# Side-chain requirements of a minibinder for a Jujuvirus KOW domain protein

The target was a KOW domain-containing protein from an unclassified Jujuvirus, and the sequence used may represent a single domain of it. Its binding site lay mostly on strands and adjoining loops, where exposed phenylalanines and methionines were bordered by arginines.

Target sequence: MTTRVVAVDGFRIGDRVVVVDSMGPAGKHLVGDYGKVCRLFGGRMSFIQVDLTKSATTRTFQPHCLEHVD

Starting binder, 77 residues: SSEKEEEELERALSRFFERIKKAKSPKEKREAVEEFISFLERLEEKEDSPWISWMIRMLSELLERGEVGELEVEEAQ

Structure prediction before any mutation:
């Protein structure tokens, strides 16, 4: 049985988010896209995967690249 | 192209996360981290990337400190 991560830096599975920054030049085109958090990777370092709507793809971000959509 | 490289990295990240999720021991997590670092090192040989360099450094530190067992994954059902 694995320990589950409920939240990573305030993000939870199913949260609606928007991409506000890129993790390098390759991700620049994703700024402004939005979607739902589908996977959390945590512990000693943090990644958040998002099912992006406009690009129709799943992409991985550091928490600082995302903001909640209210 | 950089689009192809983005896709390769994202596939490798997803495989890495899956291996961490399924790992039943710190040893299995260590193996997953080591394989991902090897992939990142090969990718960095092709292209300088602060993001890739950062991942290599952080993961290598976790290996050295014996802390990869603390890595965890949660995903939608």
């Amino acid at each position: 049985m694995t320990t589950r991560v409920v939240a990573v830096d305030g993000f939870r599975i199913g949260d609606r988010v928007v991409v506000v920054d890129s993790m390098g030049p390759a991700g620049k085109h994703l700024v402004g896209d939005y979607g739902k958090v589908c996977r959390l990777f945590g512990g000693r370092m943090s990644f958040i995967q998002v099912d992006l709507t406009k690009s129709a793809t799943t992409r991985t971000f550091q928490p600082h690249c995302l903001e909640h959509v209210d | 192209s950089s689009e192809k490289e983005e896709e390769e990295l994202e596939r490798a990240l997803s495989r890495f996360f899956e291996r961490i999720k399924k790992a039943k021991s710190p040893k299995e997590k260590r193996e997953a981290v080591e394989e991902f670092i090897s992939f990142l090192e090969r990718l960095e040989e092709k292209e300088d990337s602060p993001w890739i360099s950062w991942m290599i450094r952080m993961l290598s530190e976790l290996l050295e400190r014996g802390e990869v067992g603390e890595l965890e994954v949660e995903e939608a059902q």

The binder's first helix crossed target F41, F47 and T60, and its third helix covered target M45 and F47. A binder strand near the C terminus ran alongside target C38 to G42. All structures were computed, and every statement about binding came from a prediction of interface quality, not from a measurement. Each step applied one or two swaps to the parent sequence, meaning the best design up to that point.

## The binder loop and strand beside target R44 and R39

The first step changed E to T at position 67 and E to Q at position 70, and the computed result was weaker binding. Binder E67 had formed a salt bridge with target R44, and E70 had rested against the same arginine. Both neutral replacements still touched it, but the bridge was gone, as was a distant hydrogen bond from the backbone of binder S14 to target R39. Removing two acids beside an arginine may have been costly, although neither swap was tested alone. The starting design remained the parent sequence.

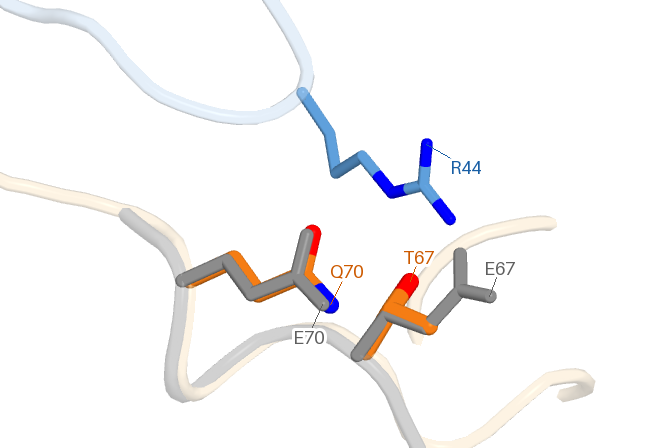
E to T at position 67 and E to Q at position 70 beside target R44, with old side chains gray, new ones orange and target residues blue. In every panel, a dashed line is a polar contact in that particular model; a bond that most other predictions lack is treated as absent in the text.

The predicted outcome of E to Q at position 75 was a gain in binding. Binder E75 had made a salt bridge with target R39, whereas Q75 lay against that arginine and formed a hydrogen bond with it. Glutamine keeps the reach of glutamate without the charge, so it may have been cheaper to withdraw from water, though the contacts alone did not explain the gain. Q75 was carried forward.

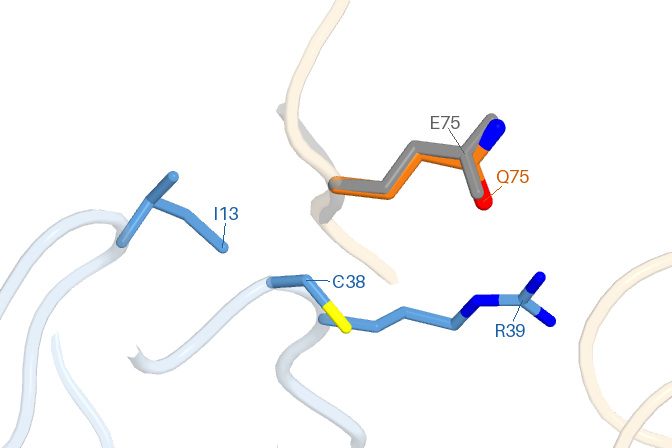
E to Q at position 75, with target I13, C38 and R39.

## The hydrophobic centre and the polar patch at target T60

Scoring of W to Y at position 54 together with L to K at position 71 placed predicted binding far below that of the parent sequence. Binder W54 had covered target M45, F47 and Q62, while binder L71 had leaned on target F41. The variant could not be placed reliably, so its contacts were unknown. A smaller ring and a charge beside a phenylalanine could each have disrupted the nonpolar centre. Both swaps were discarded.

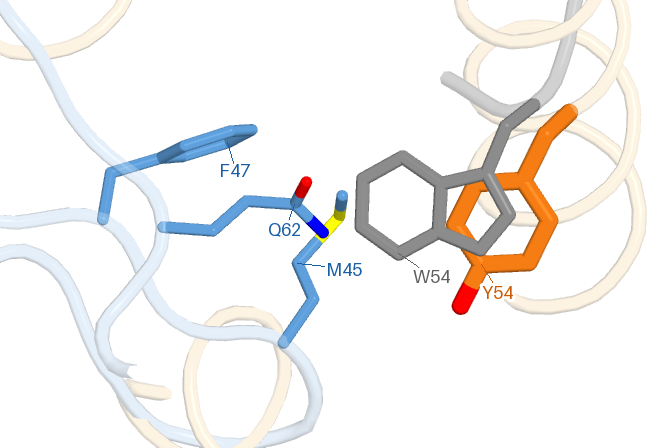
W to Y at position 54, laid onto the earlier design's pose, with target M45, F47 and Q62.

For E to A at position 10 with M to L at position 55, the prediction was, in short, much worse binding. Binder E10 had made hydrogen bonds to target Q49 and to both the side chain and backbone of target T60, and binder M55 had touched target F47. No dependable pose emerged. Alanine cannot supply those hydrogen bonds, but branched leucine might also have fitted poorly. Neither was kept.

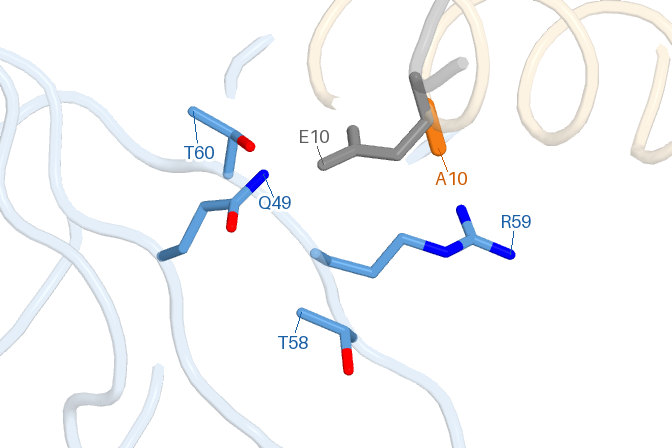
E to A at position 10, with target Q49, R59 and T60.

Following E to L at position 10 alone, the complex was predicted to be far less stable. The binder again had no well-defined position, and this time a single swap was responsible. Leucine offers bulk comparable to glutamate but no side-chain oxygen for target Q49 or T60, which suggested that this patch required polar pairing. E10 stayed.

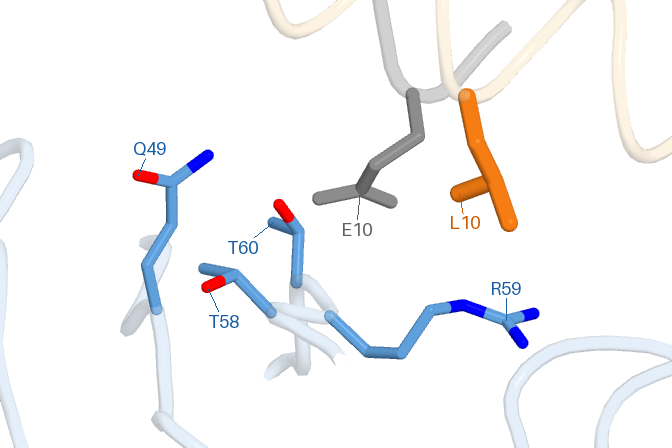
E to L at position 10, with target Q49, R59 and T60.

The variant with L to R at position 71 was expected to bind far less strongly. Leucine had provided a nonpolar surface against target F41, and with arginine the model gave no trustworthy arrangement. Taken with the earlier lysine variant, this implied that a long, positive side chain was unsuitable between that ring and the nearby target R44. L71 was retained.

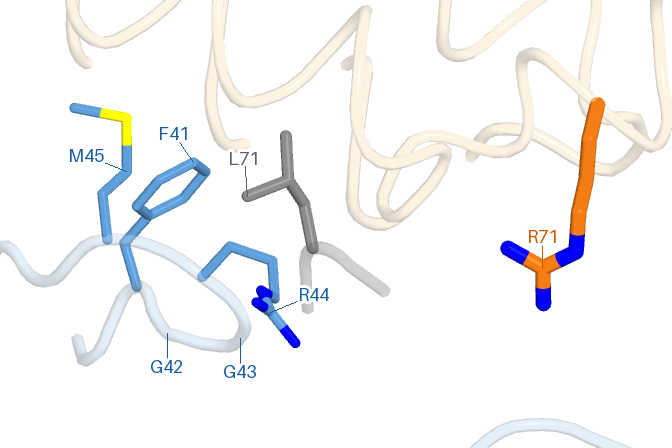
L to R at position 71, laid onto the earlier design's pose, with target F41, R44 and M45.

Much weaker binding was computed for E to I at position 6 combined with E to N at position 10. Binder E6 had touched target A26 and formed a salt bridge with target R59, which isoleucine cannot reproduce. Asparagine is polar but shorter than glutamate and uncharged, so it may have failed to hold target Q49 and T60. No reliable pose was available to check either idea, and the pair was dropped.

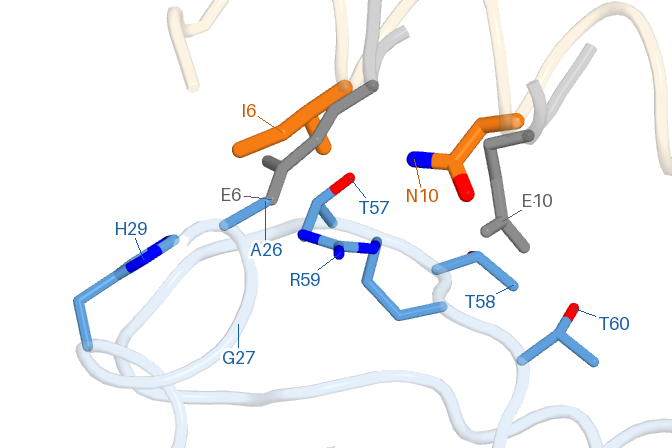
E to I at position 6 and E to N at position 10, with target A26, R59 and T60.

## The third helix and the paired strand

The modelled outcome of L to K at position 62 with A to P at position 76 was a large loss of binding. Binder L62 had lain against target R44 and M45, and binder A76 had shared a backbone hydrogen bond with target C38. The variant's placement was uncertain. Lysine would bring positive charge toward an arginine, while proline restricts the backbone and lacks an amide hydrogen, so either could have contributed. The parent sequence stood.

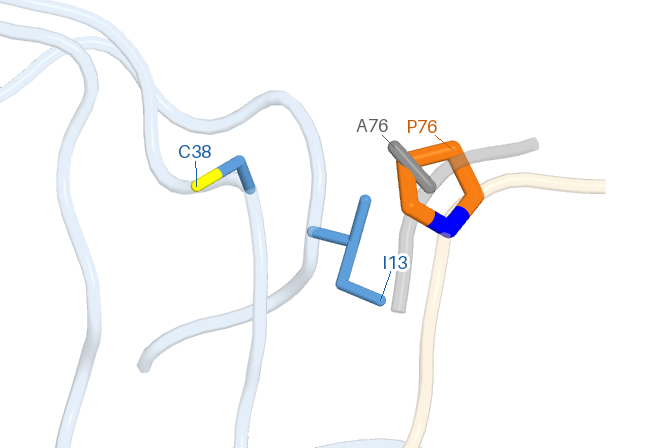
A to P at position 76, with target I13 and C38.

Scoring put W to F at position 51 with E to Y at position 72 above the parent sequence in predicted binding. Binder F51 kept the tryptophan's contacts with target M23, F47 and Q62. Binder Y72 preserved the backbone hydrogen bond to target G42, but its side chain met target V6, V8, G42 and G43, whereas glutamate had met T3 and V5. Binder E74 also gained contact with target V6 and L40, although binder M58 and L62 drew away from target M45. An aromatic ring lying over valines and glycines was a plausible benefit, but the swaps were not separated. Both were carried forward.

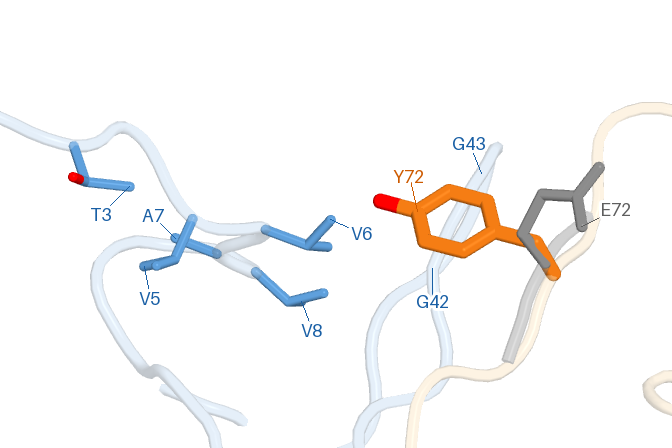
E to Y at position 72, with target T3, V5, V6, V8, G42 and G43.

## The target phenylalanines and their arginine rim

In brief, F to A at position 16 with E to R at position 67 was predicted to worsen binding. Binder F16 had rested on target F41, whereas alanine made no consistent contact. At position 67, a salt bridge to target R44 gave way to two neighbouring positive charges. Lost packing and repulsion were both reasonable explanations, and the variant was set aside.

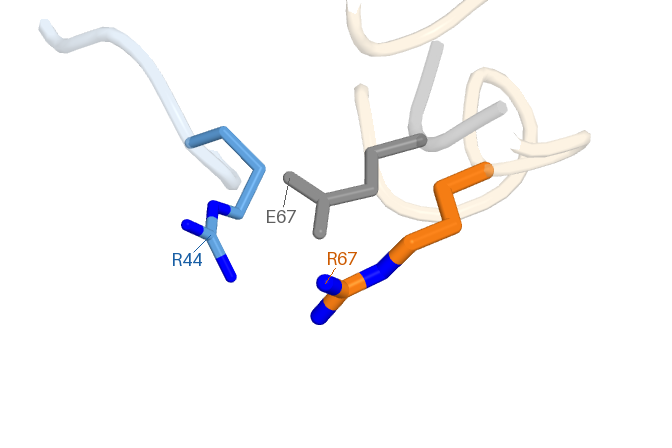
E to R at position 67, with target R44.

After E to Q at position 6 and Q to F at position 75, the modelled complex was much less stable. Binder Q6 touched target R59 without the former salt bridge and no longer reached target A26. Binder F75 stayed against target R39, while binder S14 lost its hydrogen bond to target Q49. Weaker polar anchoring of the first helix may have mattered, as may the nonpolar ring at position 75. Neither swap was adopted.

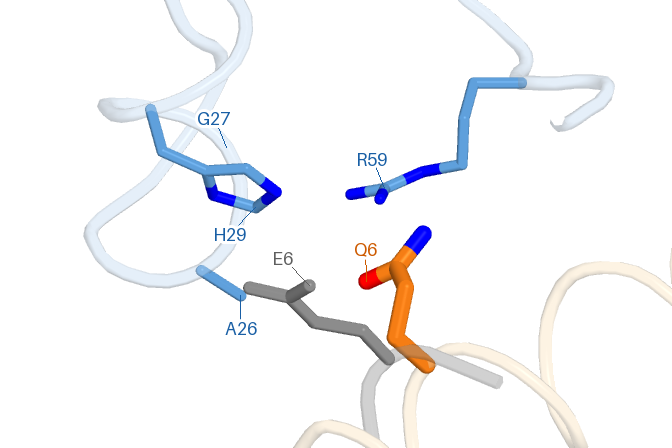
E to Q at position 6, with target A26 and R59.

The variant carrying I to Y at position 20 and M to R at position 55 was predicted to bind much less strongly. Binder I20 had contacted target F41, and binder M55 target F47, but the new sequence yielded no credible pose. Tyrosine may have crowded the first ring, and arginine may have buried a charge against the second. The parent sequence was unchanged.

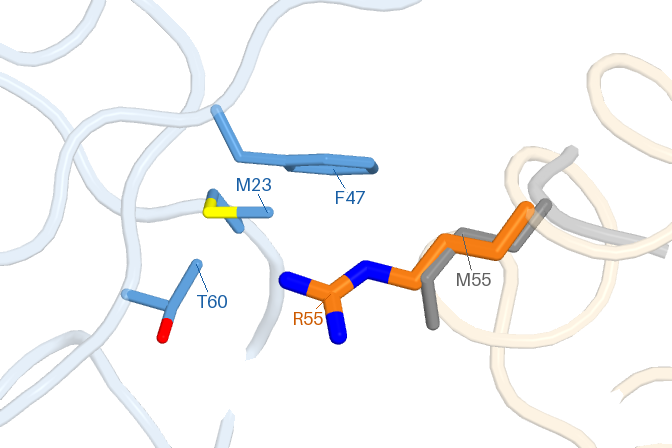
M to R at position 55, with target M23, F47 and T60.

Essentially unaltered binding was computed for E to I at position 67 with Y to H at position 72. Binder I67 touched target R44 but gave up the salt bridge. Binder H72 left target V6 and V8, kept the backbone pairing with target G42, and added a hydrogen bond to the backbone of target G43. Either the lost contacts were of modest value or the changes offset one another. E67 and Y72 remained.

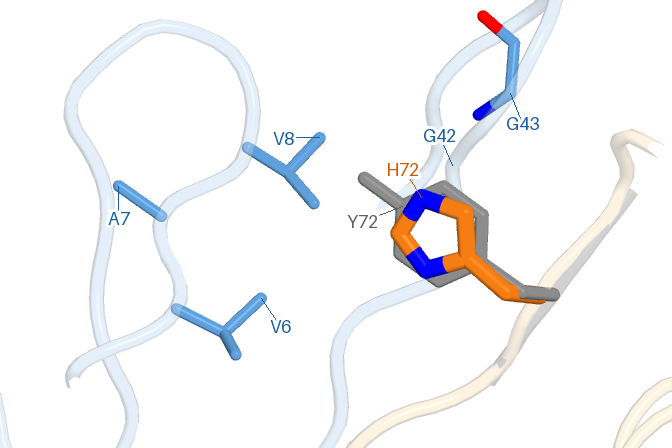
Y to H at position 72, with target V6, V8, G42 and G43.

The outcome predicted for F to L at position 17 with E to D at position 70 was a large loss of binding. Binder F17 had spanned target R39, F41, F47, Q49 and T60, and leucine no longer reached F47 or T60. The shorter D70 lost the salt bridge that E70 made with target R44 in this parent sequence, and binder V73 lost contact with target F41. Incomplete coverage of the centre was a likely cause, though its share could not be isolated. The pair was rejected.

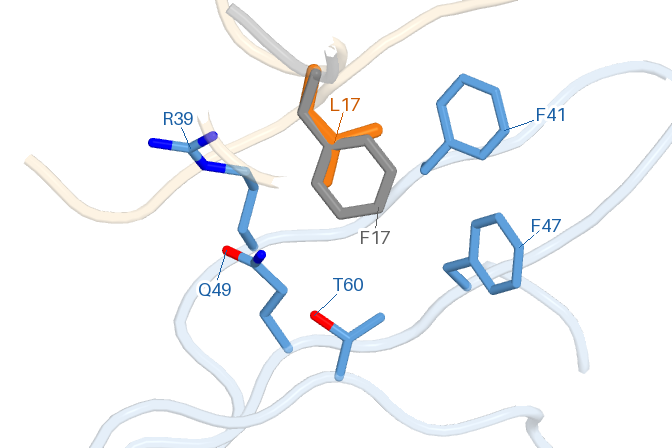
F to L at position 17, with target R39, F41, F47, Q49 and T60.

## Packing along target R39 to M45

Scoring of M to L at position 58 with L to K at position 62 placed expected binding below that of the parent sequence. Binder L58 met target M45, which methionine had only grazed. Binder K62 formed a hydrogen bond to the backbone of target G43, but put its charge near target R44, where leucine had packed. Binder W54 also lost target M45, and binder S14 and F17 lost target Q49. Repulsion and these wider losses may have outweighed the new contacts, and neither swap was kept.

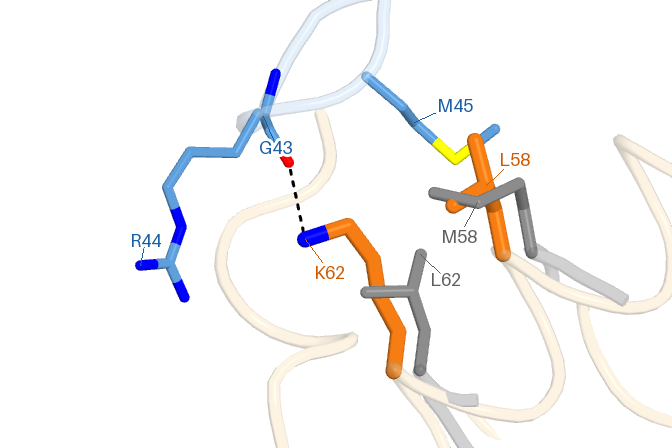
M to L at position 58 and L to K at position 62, with target G43, R44 and M45.

For V to L at position 73 with Q to Y at position 75, the prediction came down to worse binding. Binder L73 still touched target R39 and F41, and Y75 still touched R39. However, binder F17 lost contact with target R39, and binder E74 with target L40. The larger side chains may have displaced their neighbours without finding new partners. V73 and Q75 were retained.

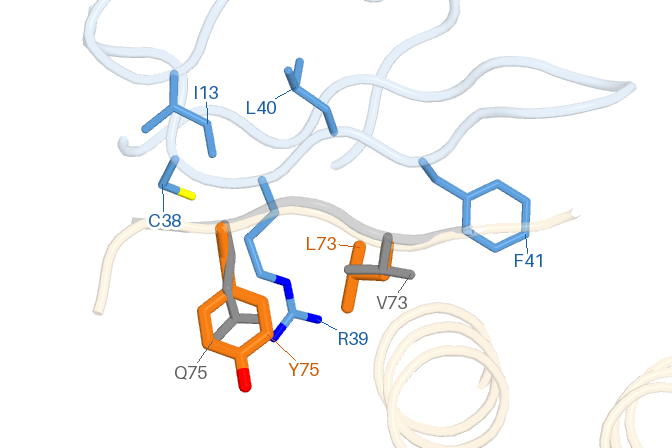
V to L at position 73 and Q to Y at position 75, with target R39, L40 and F41.

Following E to D at position 18 and L to I at position 62, the complex was computed to be more stable. Binder D18 kept the salt bridge to target R39, and binder I62 kept the contact with target R44. Binder M58 settled back onto target M45, while binder E70 lost its salt bridge to target R44. These conservative swaps may have refined the fit, but the contacts offered no clear explanation. Both entered the parent sequence.

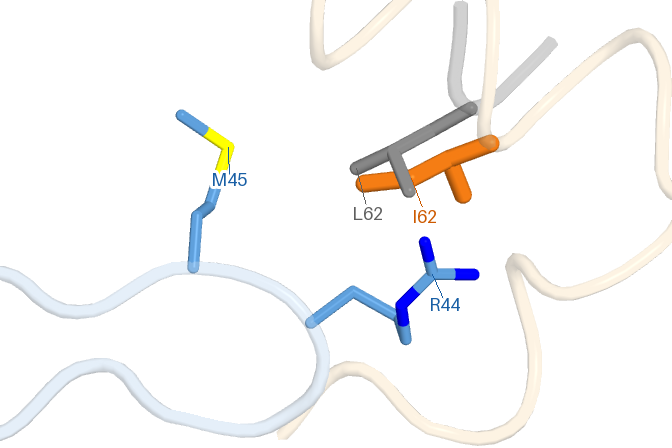
L to I at position 62, with target R44 and M45.

The variant with M to V at position 58 and I to W at position 62 was expected to bind far less strongly. Binder V58 touched target R44 as well as M45, and binder W62 remained against R44. Binder M55 gained contact with target M45, but binder W54 lost target F47. Valine's low helix propensity or tryptophan's bulk may have shifted the third helix on the hydrophobic centre. The swaps were not carried forward.

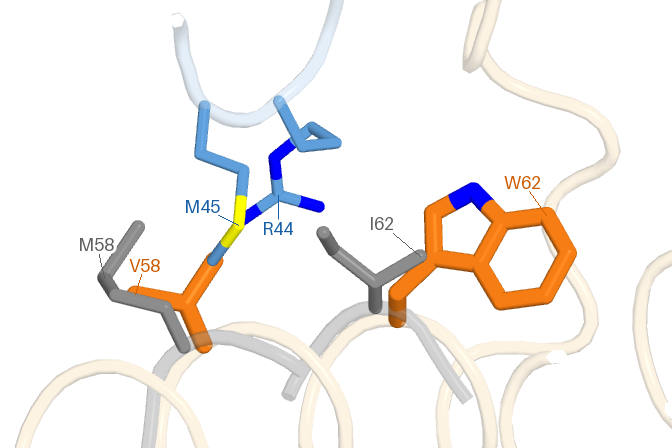
M to V at position 58 and I to W at position 62, with target R44 and M45.

## The interface as a whole

The best design carried E to D at position 18, W to F at position 51, L to I at position 62, E to Y at position 72 and E to Q at position 75. Its predicted binding was far better than that of the starting design, and its interface was modelled with confidence.

Best sequence: SSEKEEEELERALSRFFDRIKKAKSPKEKREAVEEFISFLERLEEKEDSPFISWMIRMLSEILERGEVGELYVEQAQ

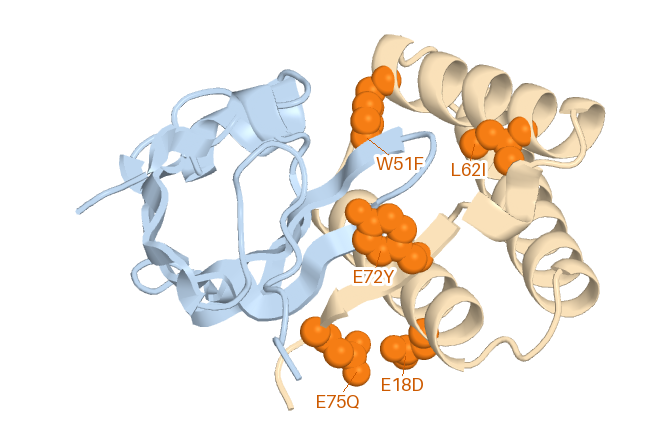
The whole final complex, with the target pale blue, the binder pale orange and side chains that differ from the start as orange spheres.

The predictions favored a nonpolar centre over target F41, M45 and F47, built from binder aromatics at positions 16, 17, 51 and 54 and aliphatic or methionine side chains at 20, 55, 58, 59, 71 and 73. Single swaps gave the firmest support to three binder residues: glutamate at 10 for hydrogen bonds to target Q49 and T60, leucine at 71 against target F41, and glutamine at 75 beside target R39. Paired swaps pointed less directly to acids at binder positions 6 and 18, isoleucine at 62 and a ring at 72, with the binder backbone paired to target C38, L40 and G42. Individual salt bridges to target R44 appeared more dispensable.

The predictions disfavored replacing binder E10 and introducing positive charge near the target phenylalanines or R44. With less certainty, they also argued against smaller side chains at binder positions 16, 17 and 54, added bulk at 20, 62, 73 and 75, and proline at 76.